Q: What is the target, and where is its site?

A: It is human putative ankyrin repeat domain-containing protein 20A5. The site is a patch of helices and loops near the C-terminal end.

Q: Here is the target sequence: MKLFGFRSRRGQTVLGSIDHLYTGSGYRIRYSELQKIHKAAVKGDAAEMERCLARRSGDLDALDKQHRTALHLACASGHVKVVTLLVNRKCQIDIYDKENRTPLIQAVHCQEEACAVILLEHGANPNLKDIYGNTALHYAVYSESTSLAEKLLFHGENIEALDKV

And here is the starting minibinder, 81 residues long: MSRAERRARRDAEREARRLRGELERRLRRGRFRSREGRRRAAAIRRFLSSVNINNFSPEAIRAFIALANSFSAILRLFASI

Folding the sequences together gives this model.
Amino acid sequence: MKLFGFRSRRGQTVLGSIDHLYTGSGYRIRYSELQKIHKAAVKGDAAEMERCLARRSGDLDALDKQHRTALHLACASGHVKVVTLLVNRKCQIDIYDKENRTPLIQAVHCQEEACAVILLEHGANPNLKDIYGNTALHYAVYSESTSLAEKLLFHGENIEALDKV
Amino acid sequence: MSRAERRARRDAEREARRLRGELERRLRRGRFRSREGRRRAAAIRRFLSSVNINNFSPEAIRAFIALANSFSAILRLFASI
């Protein structure tokens, strides 16, 4: 075990009360803010997610202390299988967290393109604004994610028509 | 589509091109002394170089207009030296 207590790769340490995780994009998640279903979303554990929903189907849209749903957290973490499971269960797509971020804003802010595409295909509203007045498109531009910016500009368009060569 | 819809599309395209030109002028003339101002200006500049308004759907034109108005306000703020 490392002596520094600063690296559990999951933000946990055997030496202290550090209870946070950083996603691949650097998004910070505190375990003390999470219920079971949220932890499954953060881990990308689709089997545990299904078990949680089998026990309490009402947890589908349950909020953690930051008003995040499992969908927010799966999108922030890039867990496509969990996102797909949740949207197929008809979770609410556009719920705001405490910063007025929707799951779509969160996916784009974390540069999780596959999650963003799934949300758009299931009717996510790309025009909703967070507390900074930013839409998902603002974050795609600021991160210089040309592919995401294009997908947000052209959401709902016939991709086949655009692909003709 | 109706005559009114074709006119609305042409008007939206004209507005989008006008706003793009305004953004390009702000980016060229602005002095962005803060690190954040320079970062945002560079990101907006790259975005503008990657898009072609001629290929936009009506929905993309509306999204671009809203975005361009927001970016103009942001660039004006960061360009005030």

How do they fit together?

A: Every structure and binding effect here is computed, not measured. The starting binder has no reliable placement on the target, so its contacts are unknown. It is our first reference, the best design so far, against which a mutant is judged.

Q: What consequence does E36D+F78A+A79L, in the binder's second helix and tail, have for binding?

A: Essentially none; predicted binding is about the same. The binder still has no settled position, and the reference stays.

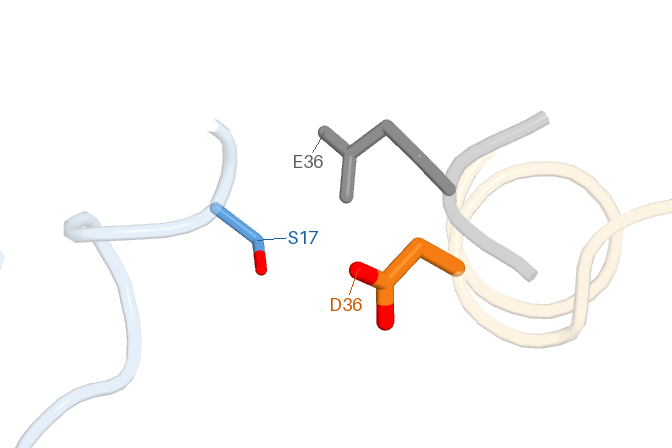
E36D near target Ser17, with the old binder laid onto the new pose, the old side chain gray, the new orange and the target residue blue. The close-ups each come from a single predicted structure, whose polar contacts are dashed; the description keeps to bonds found in a majority of the models.

Q: Would P58I+L67D+F71K, all in the third helix, be a step backward?

A: Yes, predicted binding worsens, so it is dropped. There are no dependable contacts to explain why.

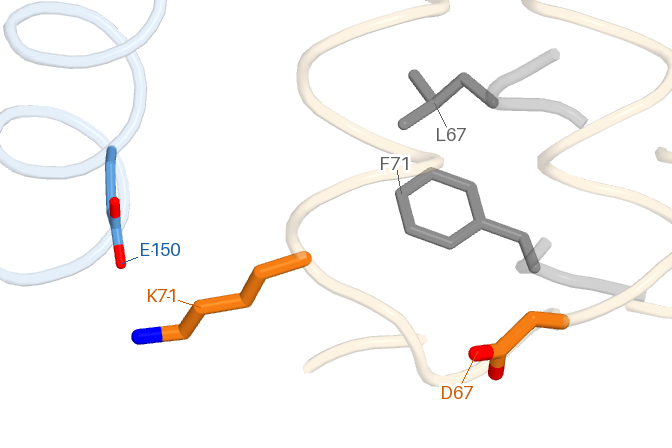
F71K and L67D, with target Glu150.

Q: Judge N55V+S57N+S70T, in the third helix and the loop before it: does binding drop?

A: Yes, it is predicted to drop. The placement remains too uncertain to suggest a cause, and the reference stands.

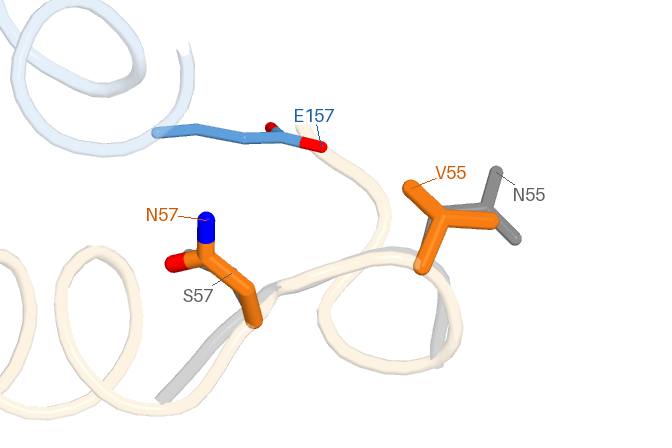
S57N and N55V, with target Glu157.

Q: Does N54S+A66R+F78A, spanning that loop, the third helix and the tail, represent an improvement?

A: Yes, a predicted improvement, and it becomes the reference. The binder now takes a defined position, with its Arg66 hydrogen-bonding to target Asn127, while its Ser54 and Ala78 make no lasting contact. Arginine's long polar side chain may provide an anchor, though its effect is not isolated.

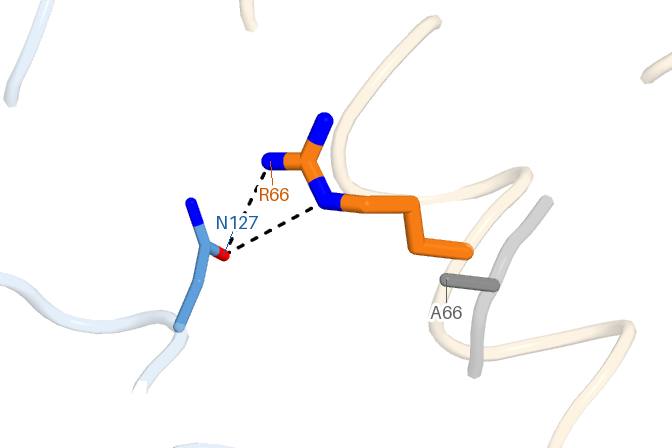
A66R, with target Asn127.

Q: In the binder, Ile44 rests on target Tyr142, Arg46 forms a salt bridge with target Glu144, and Ile74 grazes target His138 and Tyr142. What does I44M+R46N+I74Y do to binding?

A: Little; modelled binding is about unchanged, so the reference stays. The binder sits differently, with Met44 brushing target Leu153, Asn46 against target Lys129, and Tyr74 on target Phe154 and Leu162. The new packing may offset the lost salt bridge.

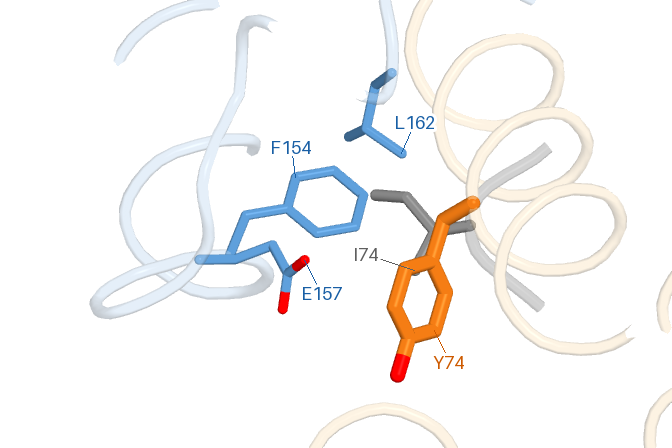
I74Y, with target Phe154, Glu157 and Leu162.

Q: Binder Arg40 lies against target Tyr142, binder Glu59 sits near the like-charged target Glu157 and Glu160, and the binder's terminal Ile81 has no steady partner. Would R40A+E59S+I81Q be a step backward?

A: Yes, computed binding worsens, and the mutant is discarded. Its placement becomes uncertain, perhaps because losing the arginine's packing outweighs any relief of repulsion.

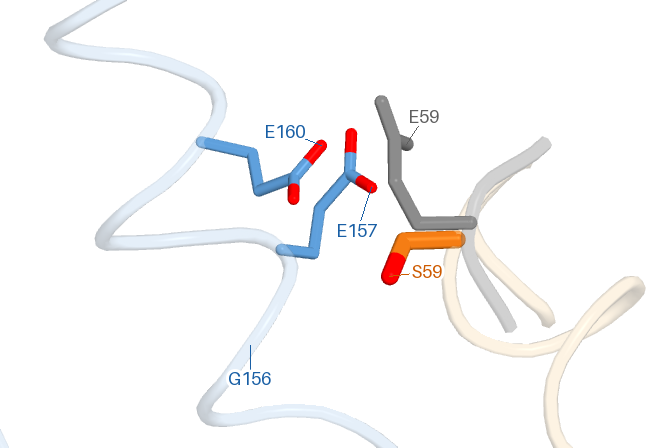
E59S, with target Gly156, Glu157 and Glu160.

Q: On the binder's third helix, Phe64 grazes target Leu153, Leu67 meets target Leu137 and His138, and Phe71 covers target His138, Val141 and Tyr142. Does binding drop with F64R+L67K+F71E?

A: Yes, it drops sharply in the prediction, and the reference stays. No clear pose survives. Burying charges against this largely nonpolar patch is probably costly.

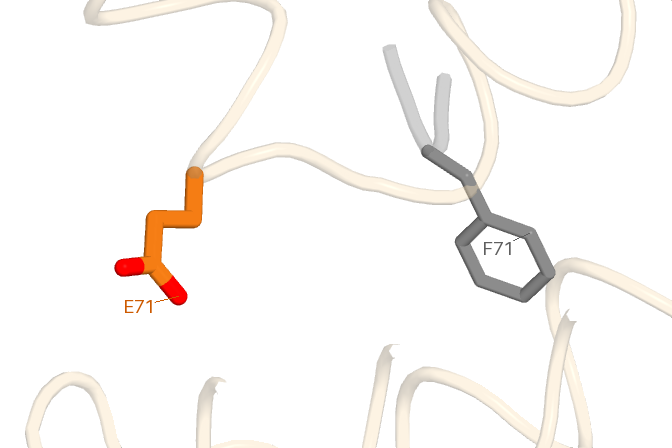
F71E, with no target residue close enough to be drawn.

Q: Binder Arg40 and Ile44 both lean on target Tyr142, and binder Glu59 faces the target's glutamates. Is R40I+I44W+E59N an improvement?

A: No, a predicted regression, so it is set aside. The binder loses its defined position. The new side chains may fit poorly around the tyrosine despite being hydrophobic.

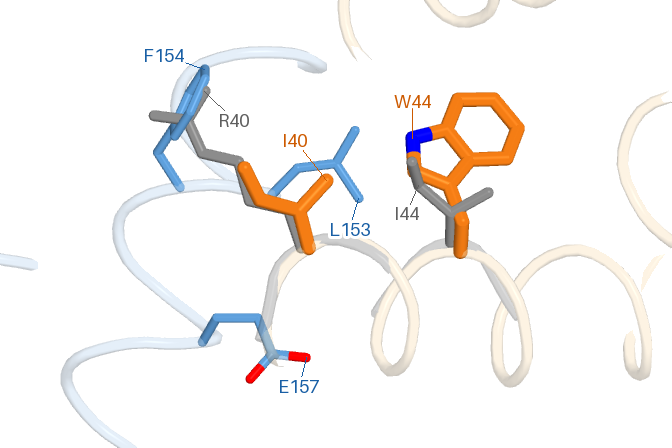
R40I and I44W, with target Leu153, Phe154 and Glu157.

Q: R40K+A63V+R66H alters the binder's contact with target Tyr142, its light touch on target Leu153 and its hydrogen bond to target Asn127. What is the consequence?

A: Binding is expected to weaken, and the reference holds. No trustworthy pose emerges. Histidine may be too short for the hydrogen bond, and lysine lacks arginine's flat end for resting on a ring.

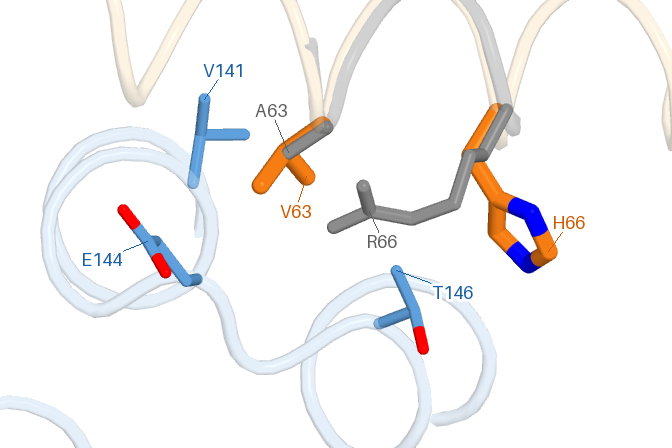
A63V and R66H, with target Val141, Glu144 and Thr146.

Q: Binder Ser57 and Arg66 hydrogen-bond to target Glu157 and Asn127 respectively, and binder Ala60 sits against target Phe154. Would S57I+A60L+R66G be a step backward?

A: Yes, predicted binding becomes far worse, and the mutant is dropped. Its position is unresolved. Lost hydrogen bonds, crowding by leucine and a helix loosened by glycine could all contribute.

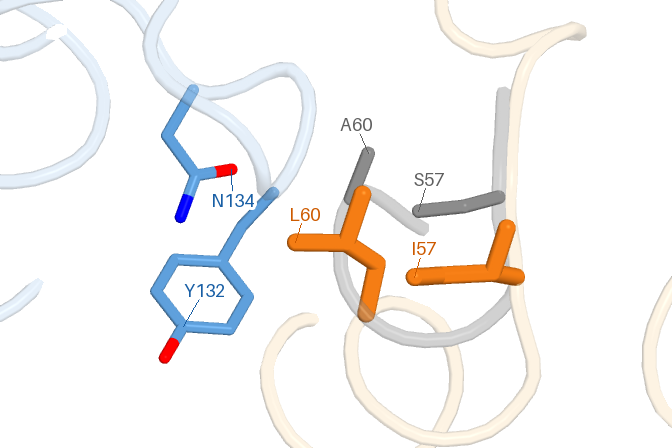
A60L and S57I, with target Tyr132 and Asn134.

Q: Binder Asp11 and Gly37, in the first and second helices, have no steady target contact, while binder Ala63 just reaches target Leu153. Judge D11R+G37A+A63N: does binding drop?

A: No, predicted binding climbs greatly, making this the reference. Binder Asn63 presses against target Leu153 and hydrogen-bonds to its backbone, and binder Ala43 gains contact with target Glu144. The new bond is a plausible cause, but binder Arg11 and Ala37, though without steady contacts, may help by stabilizing their helices.

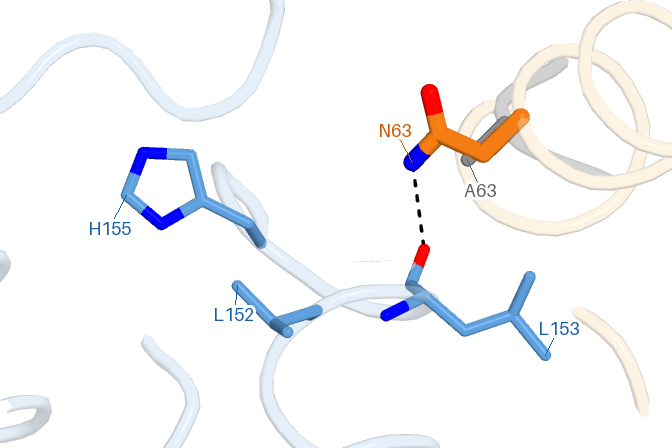
A63N, with target Leu152, Leu153 and His155.

Q: In the binder now, Arg40 rests on target Tyr142, Ser57 meets target Phe154 and Glu157, and Ile74 skims target Asn134, His138 and Tyr142. Does R40A+S57P+I74M improve binding?

A: No, it is a computed regression, and the reference stays. Binder Ala40 still touches target Tyr142 and makes a backbone hydrogen bond to target Tyr22. The proline adds target Leu162, and the methionine lies on target Ile18 and Tyr142. However, binder Arg39 loses its hydrogen bond to the target's Tyr142 backbone, and binder Glu36 approaches the like-charged target Asp19. These costs may outweigh the gains.

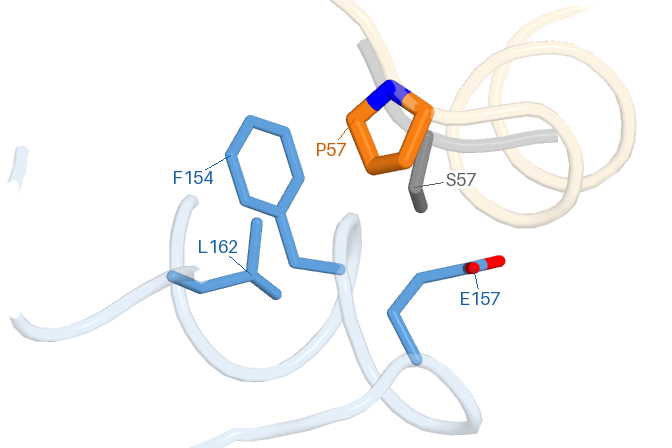
S57P, with target Phe154, Glu157 and Leu162.

Q: E36D+R40A+I74M changes those same two neighbors of target Tyr142, plus binder Glu36, which has no steady partner in the reference. What happens to binding?

A: It is predicted to weaken, so this is not kept. Binder Asp36 forms a salt bridge with target Arg7 and a hydrogen bond to target Thr13. The alanine meets target Phe6, and the methionine meets target Phe4 and Tyr142. Binder Arg39 again loses its hydrogen bond, suggesting that contacts with the target's N-terminal stretch do not make up for disruption around its Tyr142.

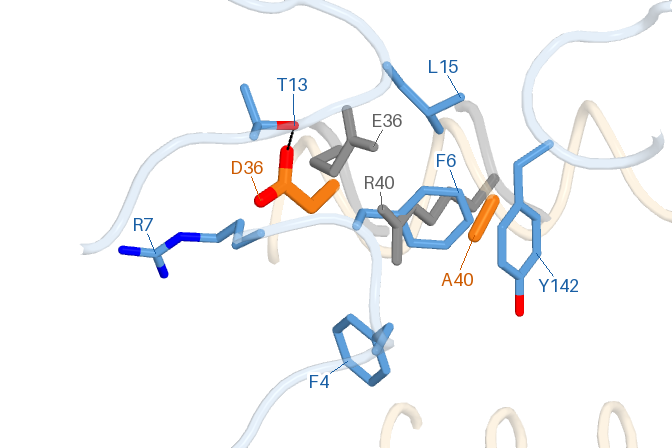
R40A and E36D, with target Phe4, Phe6, Arg7, Thr13, Leu15 and Tyr142.

Q: In the binder, Ala42 has no steady partner, Glu59 lies against the like-charged target Glu157, and Ile74 skims target Asn134, His138 and Tyr142. Would A42R+E59S+I74M be a step backward?

A: No, a predicted step forward, and it becomes the reference. Binder Ser59 keeps the contact with target Glu157, while the methionine only skims the same residues and the arginine finds no lasting partner. Relief of repulsion is a likely reason, though unproven: E59S also appears in a losing mutant, one that lacks binder Arg40.

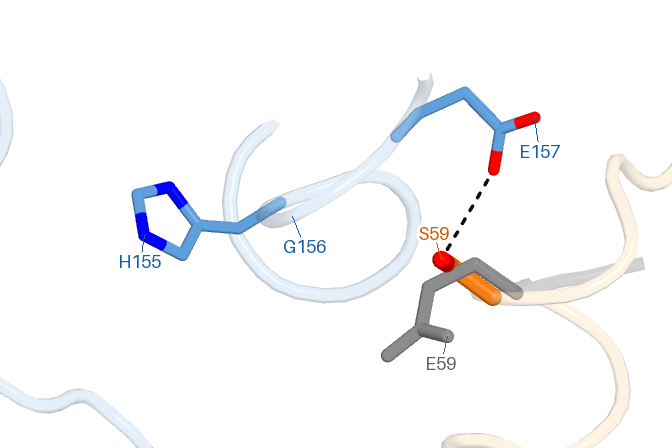
E59S, with target His155, Gly156 and Glu157.

Q: Which design is best overall?

A: The one carrying N54S+A66R+F78A, D11R+G37A+A63N and A42R+E59S+I74M. It is predicted to bind far better than the start, with a confidently modelled interface.

Its sequence is: MSRAERRARRRAEREARRLRGELERRLRRGRFRSREARRRARAIRRFLSSVNISNFSPSAIRNFIRLANSFSAMLRLAASI

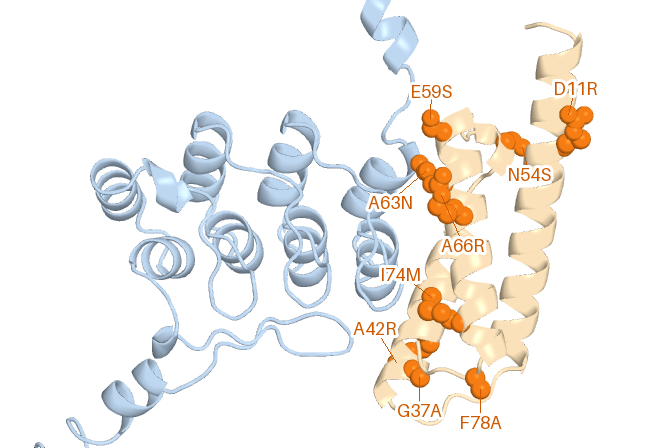
The final complex, with the target pale blue, the binder pale orange and side chains that differ from the start as orange spheres.

Q: What does this target want from a binder?

A: The predictions favor a nonpolar center: binder Ile44, Phe47, Leu67 and Phe71 over target Leu137, His138, Val141 and Tyr142, with binder Phe56 and a small Ala60 against target Leu153 and Phe154.

Around it they favor matched polar side chains on the binder: Asn63 for the target's Leu153 backbone, Arg66 for target Asn127, Ser70 for target His138, Arg46 for target Glu144, and a neutral Ser59 beside target Glu157. Binder Arg40 on target Tyr142 seems worth keeping, since every mutant replacing it fares worse.

They disfavor charges in the nonpolar center, acid facing acid, shortening binder Arg66, and trading contacts around target Tyr142 for ones farther afield. Because the substitutions come in groups, each preference remains an inference.